# Tuning a minibinder against a DUF4325 domain

The surface this binder covered was a patchwork of loops and helices on a DUF4325 domain-containing protein from Gammaproteobacteria. It offered exposed backbone and polar side chains for hydrogen bonding, alongside hydrophobic patches. The starting design, a 93-residue minibinder, met it mainly with its second and third helices and the loop between them.

Target sequence: MKIIVEEVVGSNAISMQSGRNLYEKIHAPLIASEHVELDFSGVELFASPFFNASIGLLLQDIKLENLQRDMNIINLSTFGRQLLNLVIENAIKYYAMDAASDANLNEIIKNSDD

Starting binder: SKRMIKEGKKGVKELRKYAKTVDPDNAKKVLEAAEVIKDTADLAQAGFIDDKQMLIQLNQLGKLIDKREKQGMPKETVNKMRKILLKILLASN

Predicted complex (target, then binder):
Amino acid sequence: MKIIVEEVVGSNAISMQSGRNLYEKIHAPLIASEHVELDFSGVELFASPFFNASIGLLLQDIKLENLQRDMNIINLSTFGRQLLNLVIENAIKYYAMDAASDANLNEIIKNSDD
Amino acid sequence: SKRMIKEGKKGVKELRKYAKTVDPDNAKKVLEAAEVIKDTADLAQAGFIDDKQMLIQLNQLGKLIDKREKQGMPKETVNKMRKILLKILLASN
């Protein structure tokens, strides 16, 4: 499955809502261990809320090694990859240390729509 | 930091109020900036992003504002958004 990210979120991948829009397209395929390719051609701006809601949230119920196997990201700028790596690093730390925590990323993303 | 989060939430309210006074196309873009600030403040309050990531996020918001200026957004609107961004940055210590 190939997703043209700009067609889903536009050129500014900066909000939690845009991140949720991408997450909703890729979560079920990735749970089913299907291959997903994300093409970031045309996406000009990136922000932590977008990456947290789209990719960071997957780590709540998908292991990192499975994401690395099944998800491929192309045409993401060096800055975008550095930001994504920080998001992934923080998500791994959060879920590994705090599996019993009442607070989780999904609840924060859902409540940000108020 | 707690001061940045507080100033961010204040800025969201100010931008939402300001958006009611501008044309619909620019109001949508002002509300987009408010959404980014709110999302960032919510993540920071919950501990999902640290001070380094907050500063990176505010830099990206500055670039969004610059993009809107190049696209012809009125200078009054650009300056309003920049002023709010600066208030948040100054709250960082």

Every structure and binding outcome here was computed, and nothing was measured in a lab. A script chose the substitutions, all in the binder, and each mutant was compared with the template, meaning the best design up to that point.

## 1. D42L/L43H

Predicted affinity decreased. In the template's second helix, Asp42 only grazed the target, while Leu43 nestled against the target's Met16 and Pro49. The mutant could not be placed reliably. A polar histidine may have suited that greasy patch poorly, though either substitution could have been responsible.

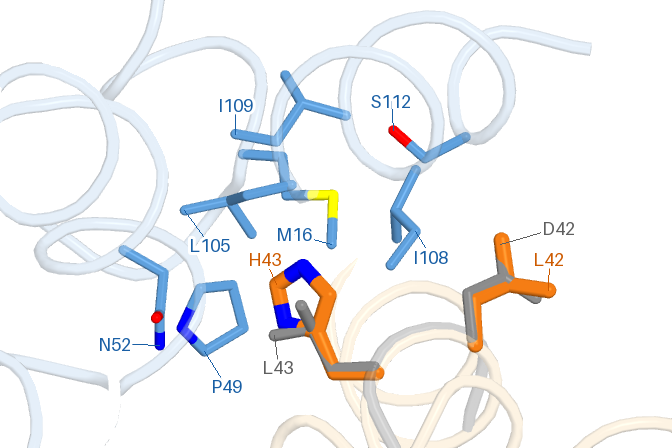
L43H and D42L overlaid on the earlier pose near target Met16, Pro49 and Ile108, with old side chains gray, new ones orange and target residues blue. Throughout, dashed lines are the polar contacts of just the one model drawn; the discussion ignores those that don't recur across predictions.

## 2. F48L/Q57R

This pair came out behind in the prediction. The binder's loop residue Phe48 had rested on the target's Tyr94, Leu105 and Ile108, and Gln57, in the third helix, had hydrogen-bonded to the backbone of target Ser48. With no trustworthy pose for the mutant, the two effects could not be separated.

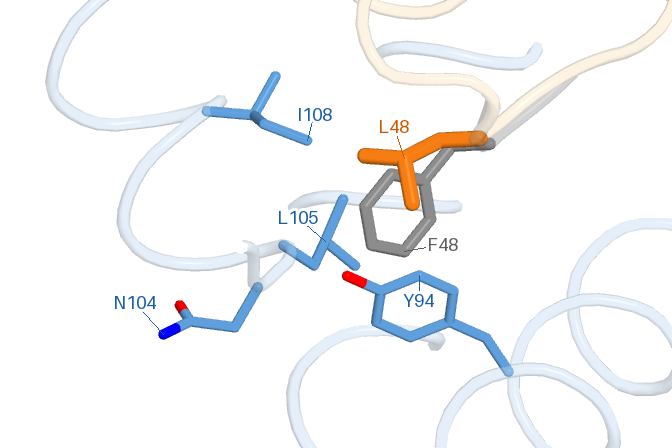
F48L overlaid on the earlier pose, beside target Tyr94, Leu105 and Ile108.

## 3. Q57D

Predicted affinity increased sharply. Like the glutamine, Asp57 touched the target's Ala47 and bonded to the backbone of Ser48, but it traded contact with Pro49 for a hydrogen bond to the Ser48 side chain. A short carboxylate seems well shaped to accept bonds from both a backbone amide and the neighboring hydroxyl.

The binder's Leu43 and Leu64 also gained contacts, with target Ser48 and Ile14 respectively. This mutant became the template.

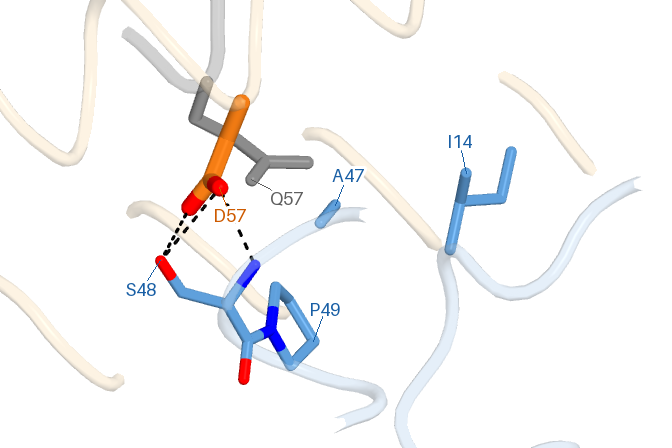
Q57D with target Ala47, Ser48 and Pro49.

## 4. A46I/D57L

The mutant was expected to be a much weaker binder. Ala46 had touched the target's Ile108, and Asp57 had gripped its Ser48. No dependable pose emerged. Leucine's side chain cannot form hydrogen bonds, which offers a likely explanation, although the bulkier Ile46 may have contributed.

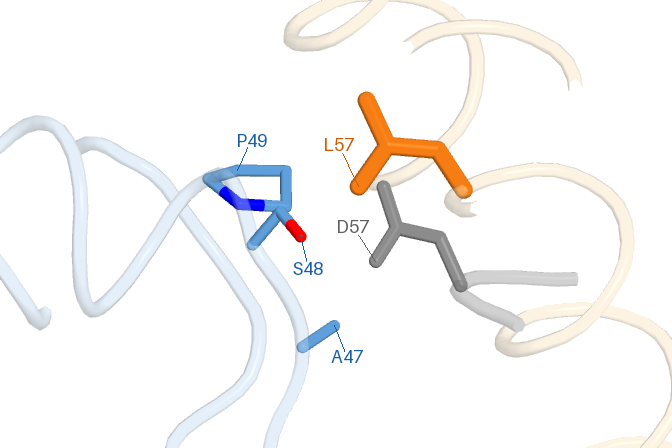
D57L beside target Ala47, Ser48 and Pro49.

## 5. V78A

Predicted binding was essentially unchanged. Position 78 lay in the binder's fourth helix, where neither valine nor alanine made lasting contact with the target. The template kept its valine.

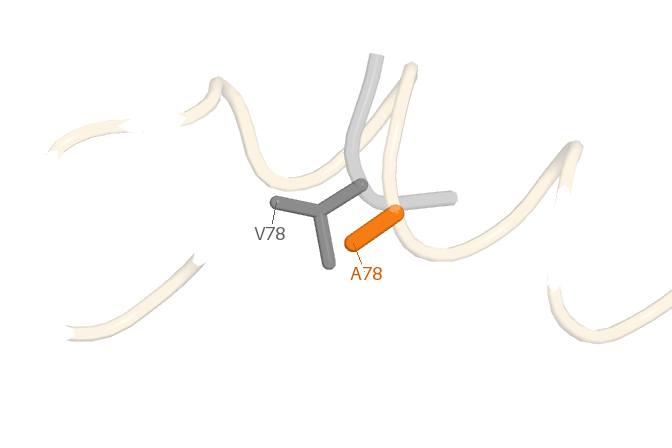
V78A, with no target residue close enough to draw.

## 6. F48D/Q60I

Predicted binding was reduced. The binder's Asp48 merely brushed the target, losing phenylalanine's hydrophobic contacts and its backbone hydrogen bond to target Asn90. In the third helix, Ile60 still touched the target's Phe46 and Phe79 but lacked glutamine's bond to the Phe46 backbone. Either loss could account for the drop.

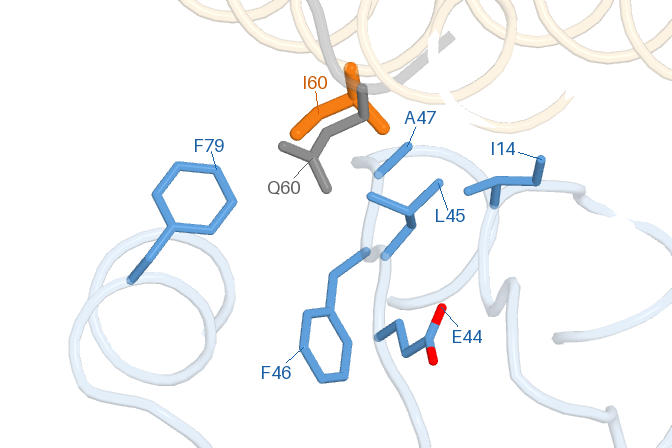
Q60I near target Leu45, Phe46 and Phe79.

## 7. L43Q/D57K

The mutant fell far behind in the prediction. The binder adopted a different pose, in which neither new residue held on to the target. Gone were Leu43's hydrophobic contacts and Asp57's bonds to target Ser48. Lysine donates hydrogen bonds, so it was probably a poor stand-in for an acceptor.

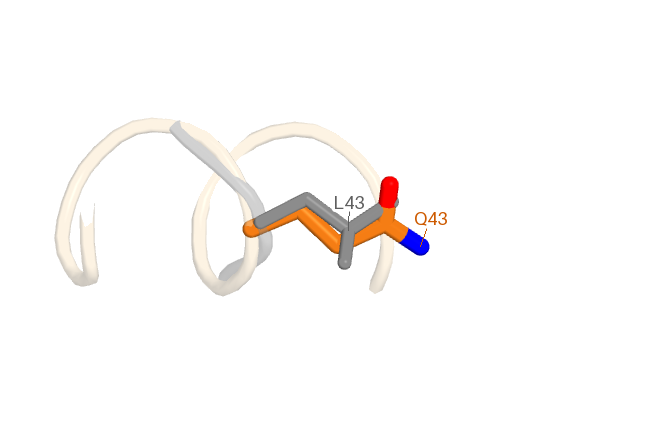
L43Q with the old binder overlaid on the new pose and no target residue close enough to draw.

## 8. K9Y/F48L

Predicted affinity increased. Position 9, in the first helix, stayed clear of the target as either lysine or tyrosine. The binder's Leu48 kept the backbone bond to target Asn90 and the contacts with Tyr94 and Leu105, but let go of Ile108.

These contacts did not explain the gain, and neither substitution could claim it alone. Both entered the template, suggesting in hindsight that Q57R had been the trouble in mutant 2.

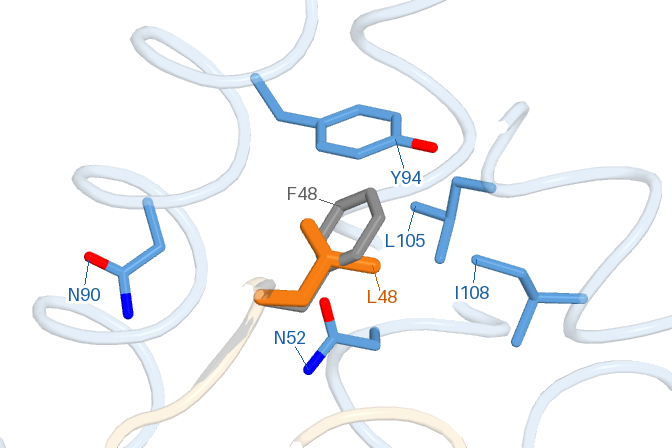
F48L beside target Asn90, Tyr94, Leu105 and Ile108.

## 9. D57E/Q60R

Predicted affinity decreased steeply. Both original residues had hydrogen-bonded to the target's backbone, at Ser48 and Phe46, and the mutant had no reliable pose. Glutamate kept the negative charge but added a carbon, hinting that reach mattered at position 57. The long, positive Arg60 may also have been at fault.

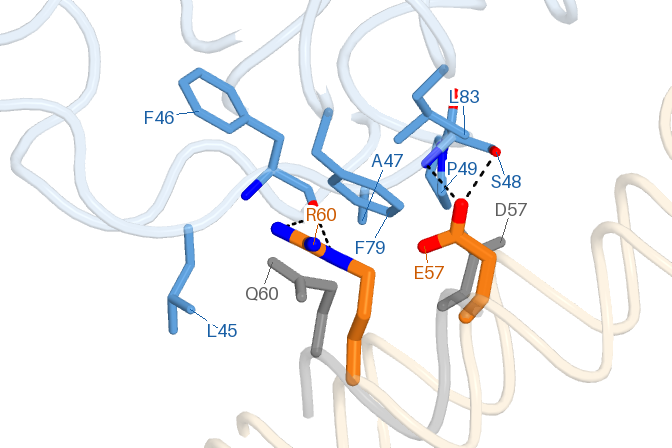
D57E and Q60R near target Phe46, Ala47, Ser48 and Phe79.

## 10. D42F/D57W

Predicted binding was greatly reduced. Phe42 found a new contact with the target's Met16, but Trp57 only skimmed Ala47 and made neither of aspartate's bonds to Ser48. The binder's Gln53 switched its hydrogen bond from target Asn90 to Ser48, and Leu48 lost its own bond to Asn90. Added bulk apparently could not replace a precise polar fit.

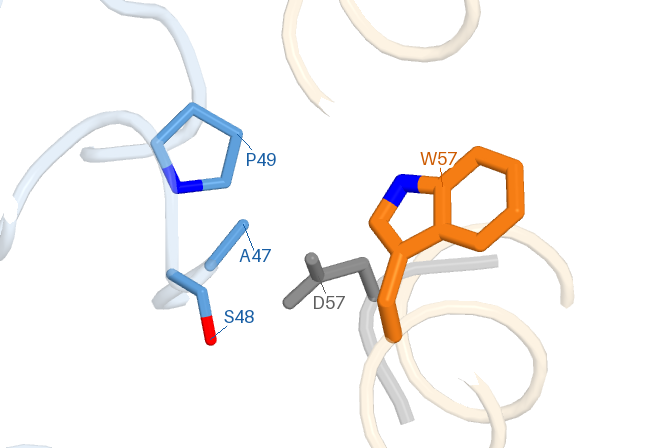
D57W beside target Ala47, Ser48 and Pro49.

## 11. L48I/V78I

The prediction put this mutant about level with the template. The binder's Ile48 reproduced leucine's backbone bond to target Asn90 and its contacts with Tyr94 and Leu105, while position 78 remained out of touch. The loop seemed to tolerate either hydrophobic shape, and the template stayed as it was.

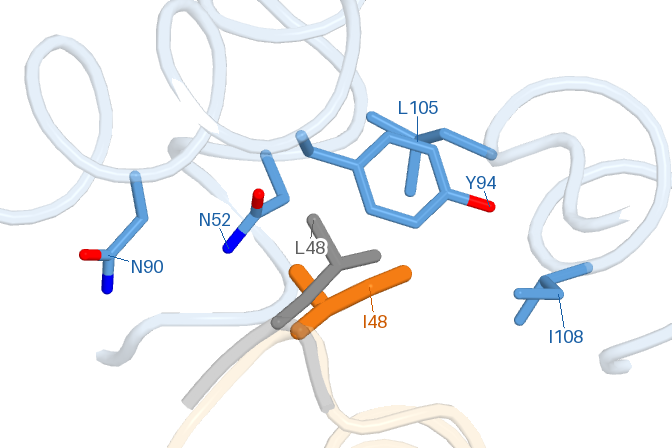
L48I near target Asn90, Tyr94 and Leu105.

## 12. I37V

Predicted affinity hardly moved. Although position 37 belonged to the second helix, neither residue there engaged the target, so removing one carbon had little to disturb at the interface. It was not carried forward.

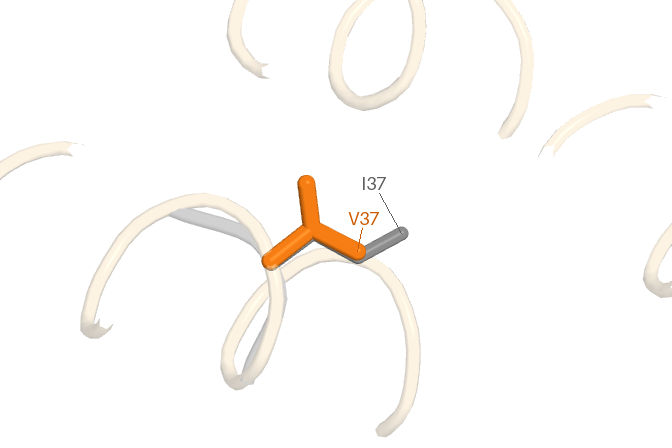
I37V, with no target residue within drawing range.

## 13. D39F/L48H

This combination was expected to bind far more weakly. In the second helix, Phe39 reached additional target residues, Ile108, Ile109 and Ser112, but gave up aspartate's hydrogen bond to the Met16 backbone. His48 still touched target Tyr94 and Leu105 but lost the bond to Asn90.

The binder's Leu43 also slipped off target Met16 and Pro49. The new hydrophobic contacts evidently did not make up for these losses.

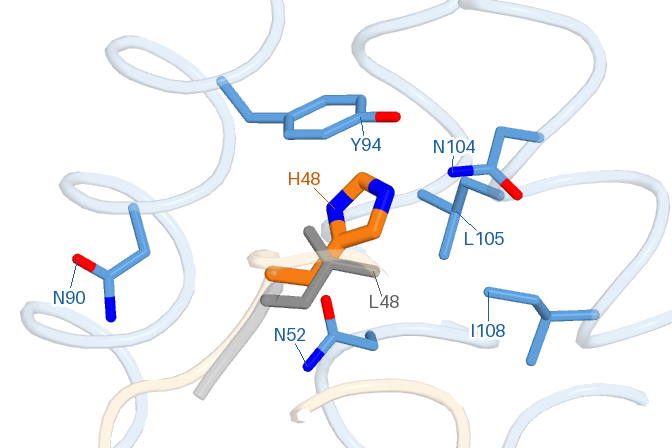
L48H beside target Asn90, Tyr94 and Leu105.

## 14. K38Q/A46S

Predicted binding stayed about the same. Both positions lay at the fringe of the interface, on the second helix. Gln38 dropped lysine's faint contacts with target Asn111 and Ser112, and Ser46 grazed Tyr94 much as alanine had. Neither was kept.

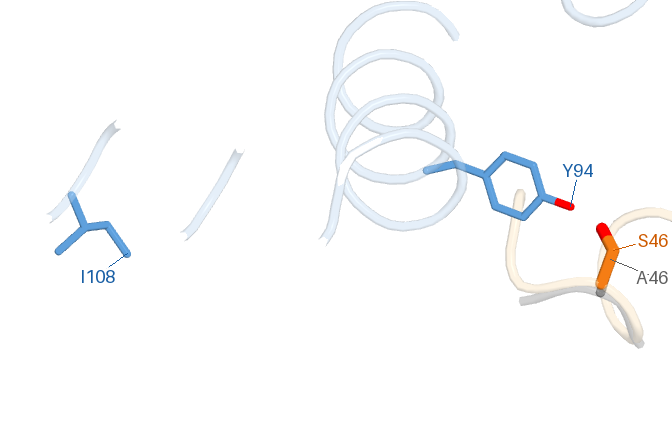
A46S near target Tyr94 and Ile108.

## 15. K38Q

On its own, this substitution left predicted affinity essentially unchanged. The same light contacts with target Asn111 and Ser112 disappeared, suggesting that Lys38 contributed little. The template was retained.

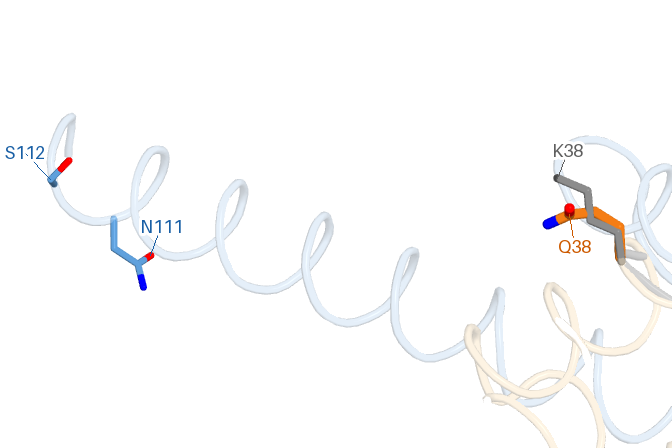
K38Q near target Asn111 and Ser112.

## 16. T40I/Q53M

The mutant came out ahead in the prediction. In the second helix, Ile40 settled against the target's Pro49, which threonine had only brushed. In the third, Met53 gave up glutamine's hydrogen bond to target Asn90, kept its contact with Leu86 and added Val87. The binder's Val36 also picked up target Ser15.

Both substitutions put nonpolar side chains against nonpolar surface, a plausible source of the gain, though their shares were unknown. Both joined the template.

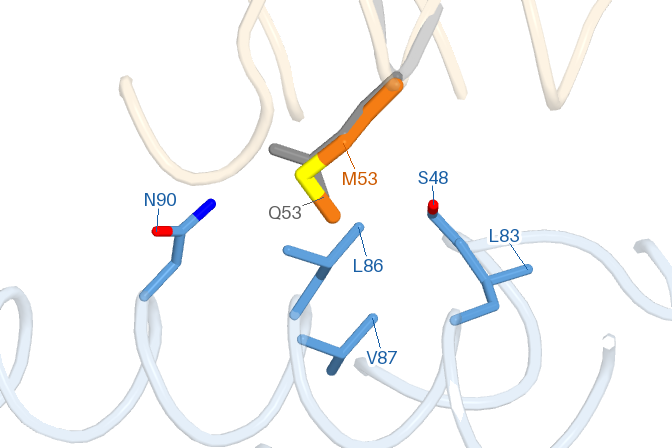
Q53M among target Leu83, Leu86, Val87 and Asn90.

## 17. Q60D/K63Q

Predicted affinity decreased. Asp60 stayed against the target's Phe46 and Phe79 but lost the bond to the Phe46 backbone, while Gln63 touched target Leu45 as lysine had. Isoleucine had lost the same bond in mutant 6. Glutamine's amide may have supplied a donor that both lacked, though removing the Lys63 charge could also have mattered.

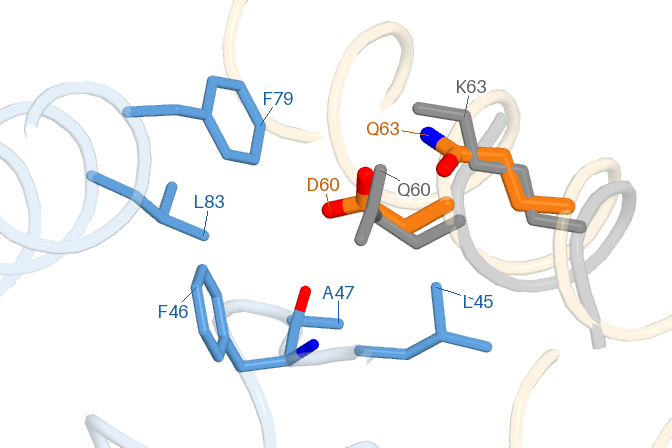
Q60D and K63Q beside target Leu45, Phe46 and Phe79.

## 18. L48N/D57T

Predicted binding was sharply reduced. The binder shifted to another pose, with Asn48 glancing off the target's Gln82 and Thr57 lying against its Phe79. The original bonds to target Asn90 and Ser48 were gone. Threonine was small and polar, but with Asn48 alongside, it did not reproduce aspartate's hold.

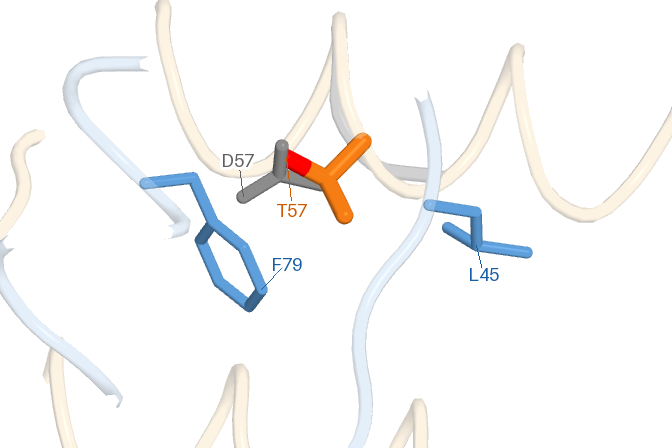
D57T with the old binder overlaid on the new pose, near target Leu45 and Phe79.

## What this target wants

The best design was mutant 16, which carried K9Y/T40I/F48L/Q53M/Q57D. It had a confidently modelled interface and was expected to be a much stronger binder than the start.

Final binder: SKRMIKEGYKGVKELRKYAKTVDPDNAKKVLEAAEVIKDIADLAQAGLIDDKMMLIDLNQLGKLIDKREKQGMPKETVNKMRKILLKILLASN

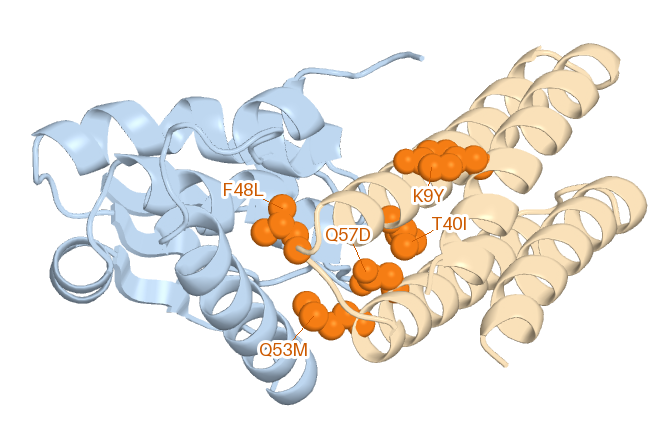
The final complex, with the target pale blue, the binder pale orange and side chains that differ from the start as orange spheres.

Above all, the predictions favored aspartate at binder position 57, bonded to both the backbone and side chain of target Ser48. It was the only gain traced to a single substitution. Every mutant that replaced it fell far behind, though each carried a second change.

The favored design also kept Asp39 and Gln60 bonded to the target's backbone at Met16 and Phe46. Its Lys67, never varied, bonded to target Ser11 and Asn12 and formed a salt bridge with Glu44.

Around these polar anchors, the predictions favored hydrophobic side chains: Ile40 and Leu43 against target Pro49, leucine or isoleucine at 48 against Tyr94, and Met53 against Leu86 and Val87. The untested Val36, Ile56 and Leu64 completed the cover over target Ile14, Phe79 and Leu45.

Modest changes at binder positions 37, 38, 46 and 78 made little predicted difference. The changes to avoid, judging from paired substitutions, were polar residues at 43 or 48 and any that sacrificed the hydrogen bonds at 39, 57 or 60.